Substitutions in a minibinder against inositol-phosphate phosphatase

The target was inositol-phosphate phosphatase from Coriobacteriales.

Target sequence: MDVKEAVQKAAAYVAEMECLSGEGVEGSPVDDVLRTIRFAVEGTKFDIDKGQWVIEVGFARKWDQASASPLAGLSGALKDNRTFKNVRIDDTTGKVVSYGG

Starting minibinder sequence: SLILYAYYNGTLIRKTLSELRKAIKKARKRGFILEDIELEGDELTIRLRPRRKVDAEEFNRYLDNLSSIGFPYAIGRVEDYIVELRFRVEEN

Modelled complex:
Amino acid sequence: MDVKEAVQKAAAYVAEMECLSGEGVEGSPVDDVLRTIRFAVEGTKFDIDKGQWVIEVGFARKWDQASASPLAGLSGALKDNRTFKNVRIDDTTGKVVSYGG
Amino acid sequence: SLILYAYYNGTLIRKTLSELRKAIKKARKRGFILEDIELEGDELTIRLRPRRKVDAEEFNRYLDNLSSIGFPYAIGRVEDYIVELRFRVEEN
Repeated sequence: MDVKEAVQKAAAYVAEMECLSGEGVEGSPVDDVLRTIRFAVEGTKFDIDKGQWVIEVGFARKWDQASASPLAGLSGALKDNRTFKNVRIDDTTGKVVSYGG
Repeated sequence: SLILYAYYNGTLIRKTLSELRKAIKKARKRGFILEDIELEGDELTIRLRPRRKVDAEEFNRYLDNLSSIGFPYAIGRVEDYIVELRFRVEEN
């Protein structure tokens, strides 16, 4: 598995998991879900000792977005409260083996 | 897609992510929000908390309302009023 495949797998996994928050419609395209949560890949590395890709990702669930704040439009309330997580993917199996911060 | 397994009253139950999503939606209607999702090994943990600050008496009422969501839960961190749904997972 190369880094491009690992990033794509991580993004698809985050889209599937974060749909659990109740944002969006079940079965929504991955790209639509990722856009809704303002998803970004923050970093990539390979853990040689464990044989795993580590994909650091960031996103904001809808209630953590600046537009959802009751103070939206006021100075200092314009930033998302982002969640950062690591997706660990086994290089041999291509399976996600952890999702955590 | 993932298949979720949990024990409920001594019985192993099998659920899909779609069924979990519906249960979380029910919990949200009861005043909870999704605090966190974590996978470690084959264990998936869903953490929920009340949307607003609550005291212990109000939290007990929140827990009573959760009994109808069809999933087993446990109290994770009592001082933070965290409820956890825990599952063993397999990829389909």

All structures and binding outcomes described here were predicted by computation, and none was measured in a laboratory.

The first step made I24D and L39I in the starting design, and predicted affinity was lower. Binder I24 had rested against target L20, while binder L39 had touched target S98 and formed a backbone hydrogen bond with target Y99. The variant could not be placed reliably on the target. A charged aspartate beside a leucine was a plausible cost, but it could not be separated from the change at position 39.

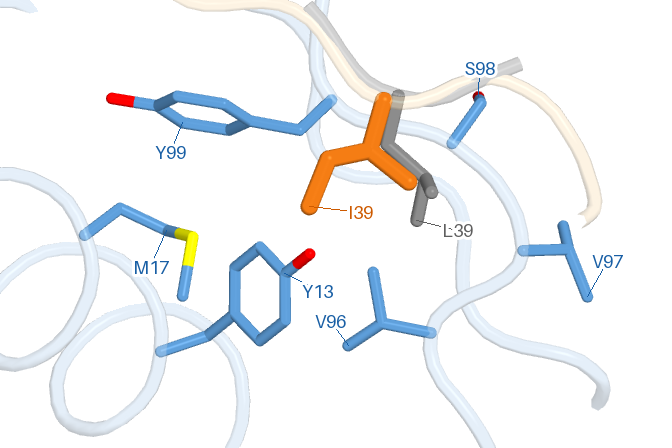
Binder L39I, with the old side chain gray, the new one orange, and target Y13, M17 and V96 to Y99 blue. Each close-up shows one of several predicted models, with close polar atoms joined by dashes; the text goes by what most predictions agree on, which may be fewer bonds.

N65E was predicted to be harmless. Neither side chain at this site in the binder's second helix made a lasting target contact. Binder L34 lost its contact with target R61 at no evident cost, and the starting design remained the running best.

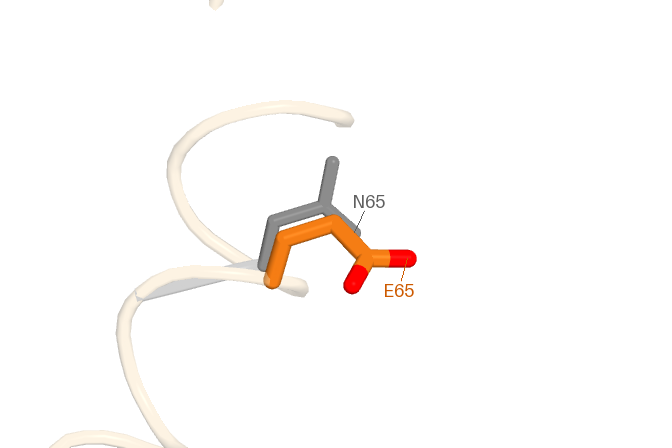
Binder N65E, with no target residue near enough to draw.

L20K with E91H ranked lower. Binder L20, in the first helix, had lain against the target's own L20, whereas binder E91 had only grazed target K95. No trustworthy binding geometry emerged for the variant. Putting a charge into a leucine pair seemed the likelier cause, although the two substitutions were not separated.

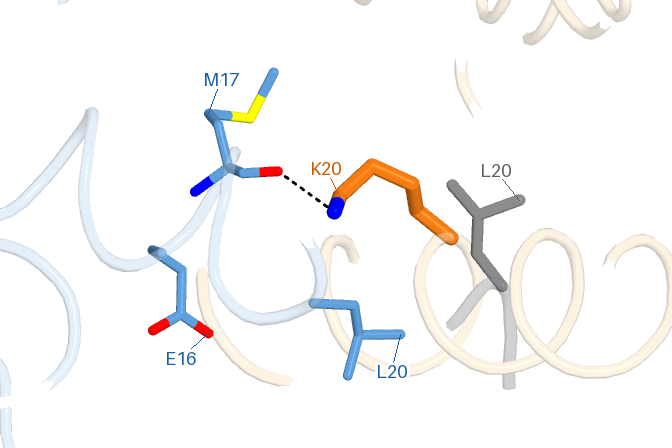
Binder L20K beside target E16, M17 and L20.

E91D alone left predicted affinity about the same. The shorter acid grazed target K95 just as the glutamate had, suggesting that side-chain length mattered little there. It was not kept.

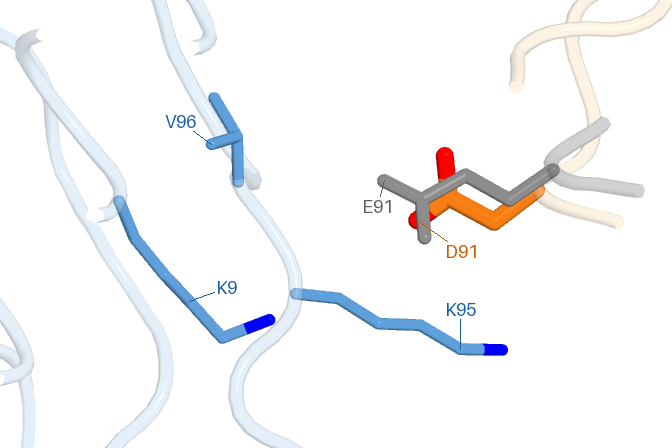
Binder E91D with target K9, K95 and V96.

L2F and R28F together were computed to be neutral. In the binder's first strand, L2 had touched only target M17, and the larger phenylalanine also reached target Y13 and E16. In the first helix, binder R28 gave up its salt bridge to target E23, and its replacement lay against target S21 and G22. Binder R21 also lost hydrogen bonds to the target backbone at C19 and G24. Gains and losses may have cancelled, and neither substitution was retained.

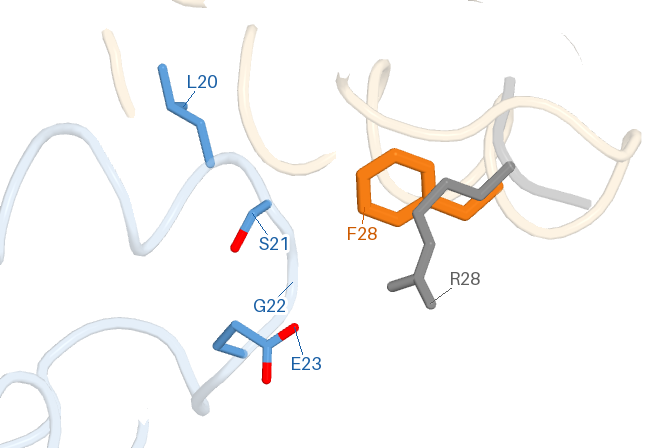
Binder R28F near target L20, S21, G22 and E23.

With I24V, the ranking hardly moved. Valine, one carbon smaller, only brushed target L20 where isoleucine had made full contact. The position apparently tolerated a smaller hydrophobic residue, but the running best kept isoleucine.

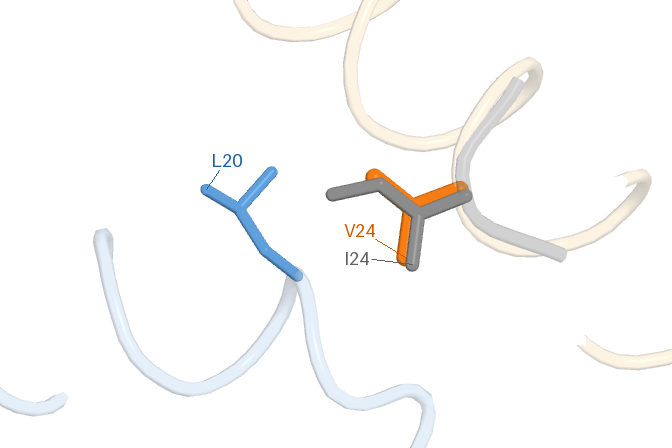
Binder I24V next to target L20.

The variant carrying I37K and L39F was predicted to bind far more weakly. Both sites lay in the binder's third strand. Binder I37 had nestled among target M17, E18, L20 and Y99, with a backbone hydrogen bond to target K85, and binder L39 had paired with the backbone of target Y99. The new complex could not be modelled with confidence. Burying a lysine, crowding the strand with a ring, or both could have been responsible.

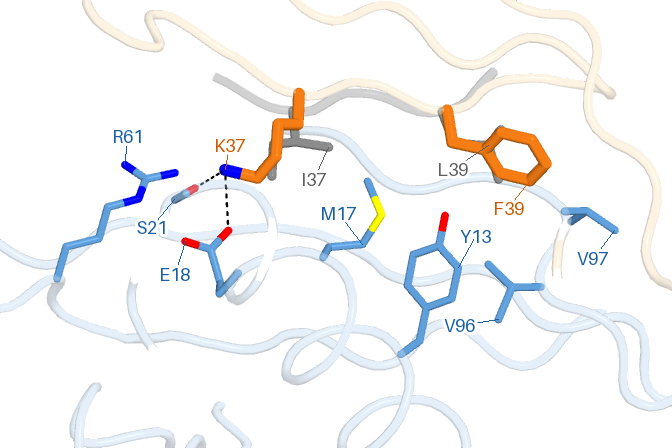
Binder I37K and L39F with target Y13, M17, E18, S21, R61, V96 and V97.

R28E with I37V ranked level with the running best and was not adopted. Binder E28 exchanged the salt bridge for contact with target S21 and a hydrogen bond to the backbone of target G22. Binder V37 held on to target M17, Y99 and K85 but no longer reached E18 or L20. A new salt bridge between binder D36 and target R61 may have helped offset the reduced packing.

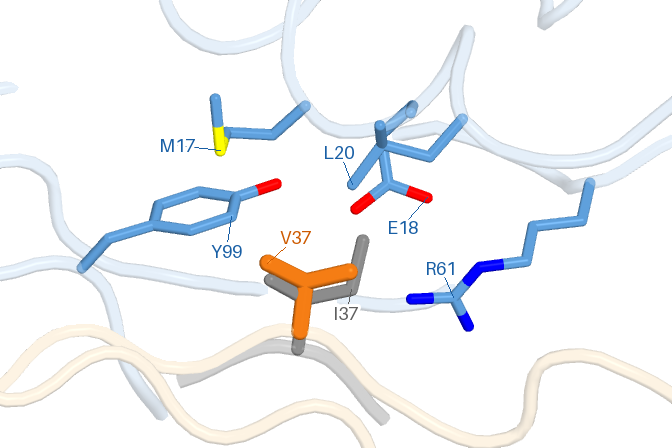
Binder I37V among target M17, E18, L20, R61 and Y99.

The next step combined L2R and G70N, and predicted affinity was higher. Where leucine had touched target M17, binder R2 lay against target Y13 and formed a salt bridge with target E16. Arginine suited that pair, offering a long chain for the aromatic ring and a positive tip for the acid. Binder position 70, in a loop, had no stable target contact before or after, so L2R was the likelier contributor, though it was not tested alone. Both substitutions entered the running best.

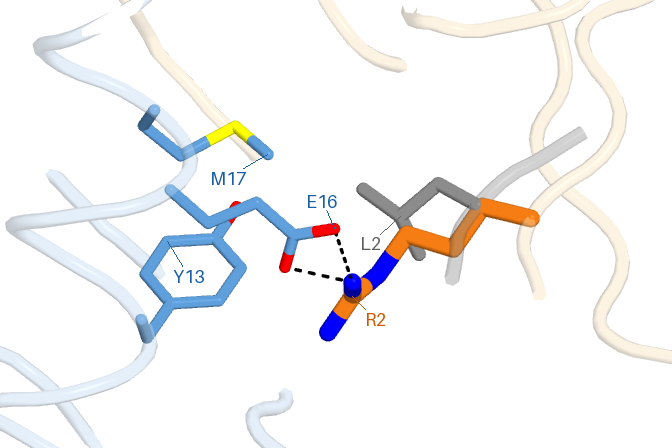
Binder L2R with target Y13, E16 and M17.

E35D with I46V was computed to be favorable. Binder E35 had scarcely reached target R61, whereas D35 hydrogen-bonded to it through the binder's backbone. Binder position 46, in the fourth strand, only skimmed target L20 with either residue. Elsewhere, binder R21 gained packing against target C19 and G22 and a hydrogen bond to the backbone of target E23, while binder I37 lost contact with target E18. The smaller side chains may have let the binder settle differently, but neither could be credited alone. Both were carried forward.

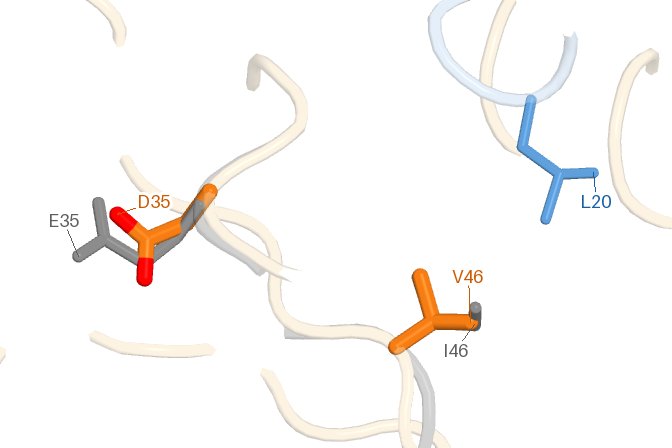
Binder E35D and I46V with target L20.

N60K ranked higher and joined the running best. Neither asparagine nor lysine at this site in the binder's second helix kept a contact with the target, so the contacts did not explain the gain.

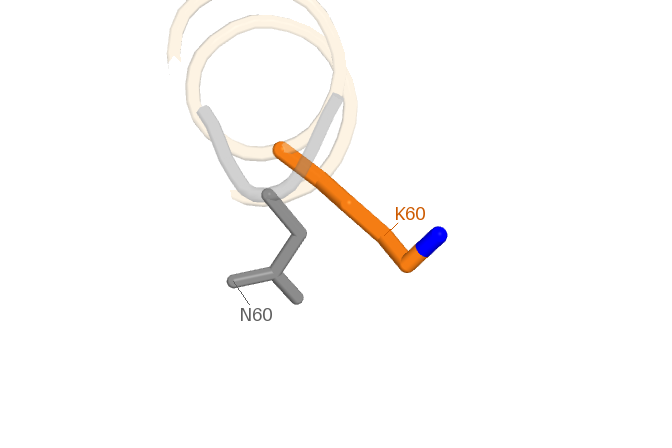
Binder N60K, with no target residue within drawing range.

K22Y made no appreciable difference to predicted affinity and was left behind. Binder K22 had been in marginal contact with target E26, and tyrosine found no steady partner. Several other contacts shifted, including the loss of binder R2's packing on target Y13, without a net effect.

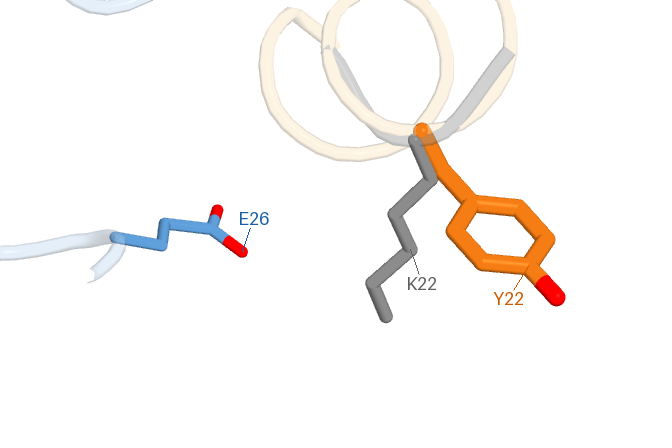
Binder K22Y near target E26.

L17P with E38N was predicted to be very harmful. Binder L17, in the first helix, had covered target E16, M17 and L20, and proline kept only a faint contact with target L20. Proline also lacks the backbone NH that helical hydrogen bonding uses. Binder position 38 was peripheral with either residue, although nearby the backbone hydrogen bond between binder G41 and target V97 disappeared. The lost leucine was the more likely cause.

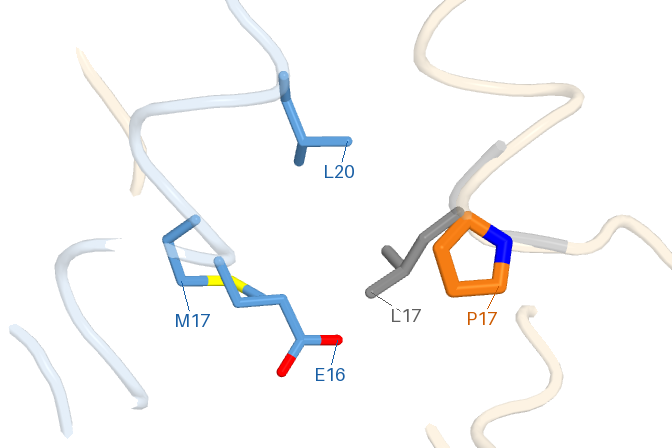
Binder L17P facing target E16, M17 and L20.

After L39K, predicted affinity was much lower. In the running best, binder L39 lay along target V96, V97, S98 and Y99. Lysine preserved the backbone pairing with target Y99 and added a hydrogen bond to the backbone of target V96, but lost the packing. This single substitution suggested that hydrogen bonds could not replace a fitting hydrophobic side chain here.

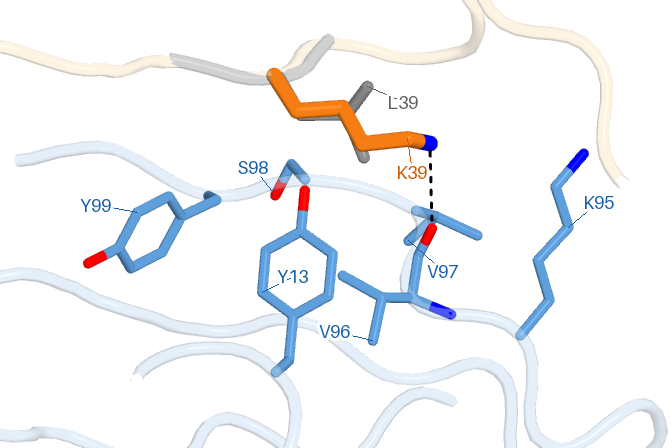
Binder L39K with target Y13 and K95 to Y99.

L17V ranked far lower. Like proline, valine lost target E16 and M17 and barely reached target L20. One helical turn away, binder R21 also lost its hydrogen bonds to the target backbone at G22 and E23. Being hydrophobic was apparently not enough at position 17, which seemed to need the reach of leucine.

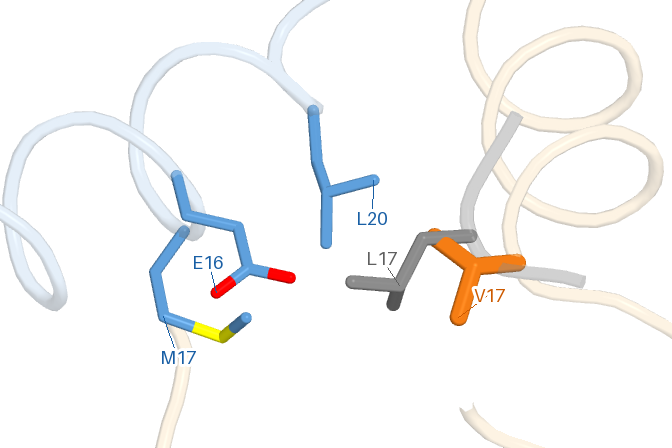
Binder L17V facing target E16, M17 and L20.

R21V and E38G together were computed to be strongly unfavorable. Binder R21 had hydrogen-bonded to the target backbone at C19, G22, E23 and G24, where a helix gave way to a loop. Arginine can donate to several carbonyl oxygens at once, whereas valine retained only packing against target L20 and E26. Binder L17 lost its packing as well. Binder position 38 remained marginal, but glycine could have loosened its strand and shared the blame.

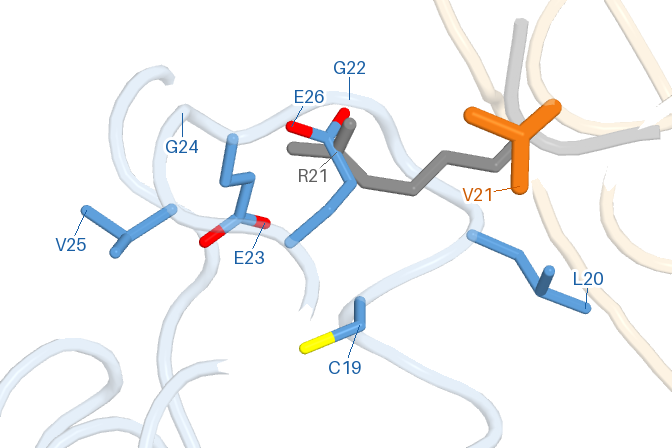
Binder R21V with target C19, L20 and G22 to E26.

The design with D35L and E58T was predicted to bind more weakly. Binder L35 kept the backbone hydrogen bond to target R61, and binder position 58 had no persistent target contact in either form. The losses lay elsewhere: binder R21's hydrogen bond to target G22 and binder L39's contact with target V97. The effect may have been indirect, and it could not be assigned to either substitution.

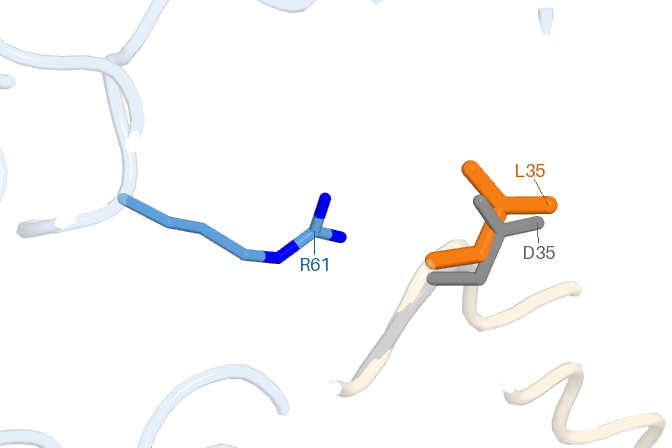
Binder D35L beside target R61.

R21K with D35E gave a far lower predicted affinity, although both substitutions conserved charge. Binder K21 still touched target C19 and L20 but made none of arginine's hydrogen bonds to the target backbone. Binder E35, a return to the starting residue, kept its backbone bond to target R61, while binder L20 and L34 lost packing against target L20 and R61, respectively. Positive charge alone seemed insufficient at position 21, though the reversion may also have contributed.

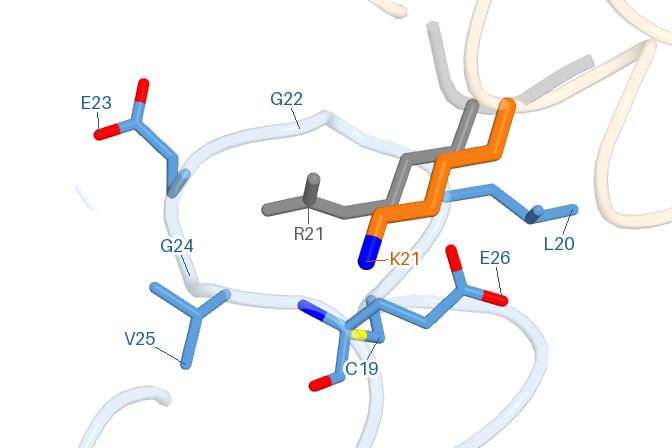
Binder R21K with target C19, L20 and G22 to E26.

R28V was predicted to be highly harmful. The salt bridge and packing with target E23 vanished, leaving valine just within reach of target S21. Binder R21 lost its hydrogen bonds to target G22 and E23, and binder L20 parted from target L20. Phenylalanine and glutamate had been tolerated at position 28, so the salt bridge alone was an unlikely explanation. A side chain long enough to engage the target loop may have mattered more, although those earlier variants had partner substitutions and a different background.

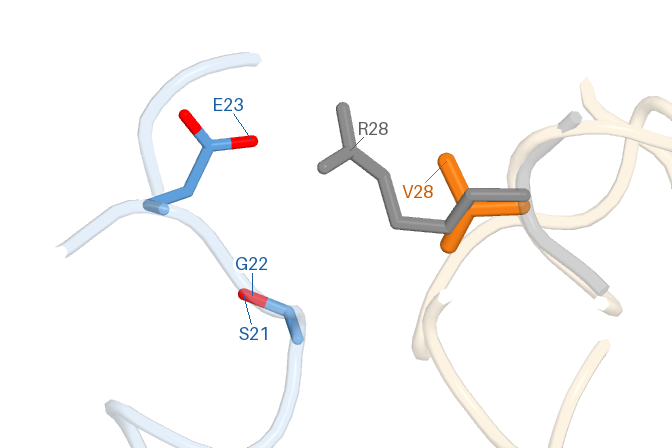
Binder R28V near target S21, G22 and E23.

The overall best design carried L2R, E35D, I46V, N60K and G70N. It ranked far higher than the starting design, and its interface was predicted with confidence.

Final minibinder sequence: SRILYAYYNGTLIRKTLSELRKAIKKARKRGFILDDIELEGDELTVRLRPRRKVDAEEFKRYLDNLSSINFPYAIGRVEDYIVELRFRVEEN

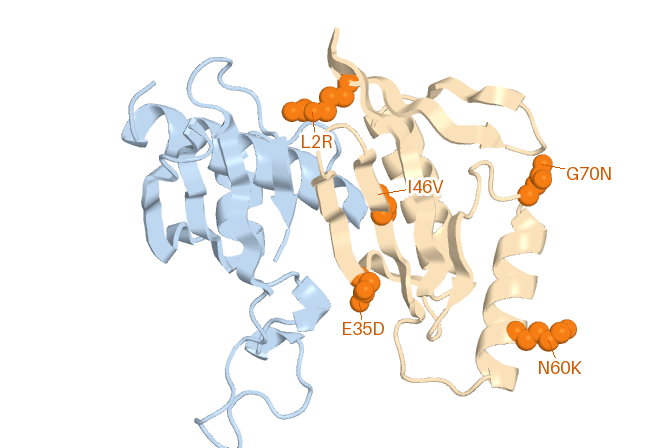
The whole final complex, with the target pale blue, the binder pale orange, and side chains that differ from the start as orange spheres.

For this target, the predictions favored hydrophobic cover over target M17 and L20, supplied by binder L17, L20, I24 and I37. They also favored a binder strand running along the target's strand, with binder L39 packed against target V96 to Y99 and backbone hydrogen bonds from binder L39 and G41. Leucine was the preferred residue among those tried at binder positions 17 and 39, whereas valine was tolerated at 24 and, alongside R28E, at 37. Binder I33 and L34 extended the packing to target W63, but were never varied.

Around that core, the predictions favored arginines in the binder: R21 to bond with the target backbone from C19 to G24, R28 to reach target E23, and probably R2 to meet target Y13 and E16. Binder S18 and D36 added untested polar links to target E26 and K85. Binder D35 with V46, and K60, were also favored, for less clear reasons. The changes to avoid were shortening binder position 17, placing valine at 28 and placing lysine at 39. On the weaker evidence of paired substitutions, the predictions also argued against replacing binder R21 or putting a charge at binder positions 20, 24 or 37.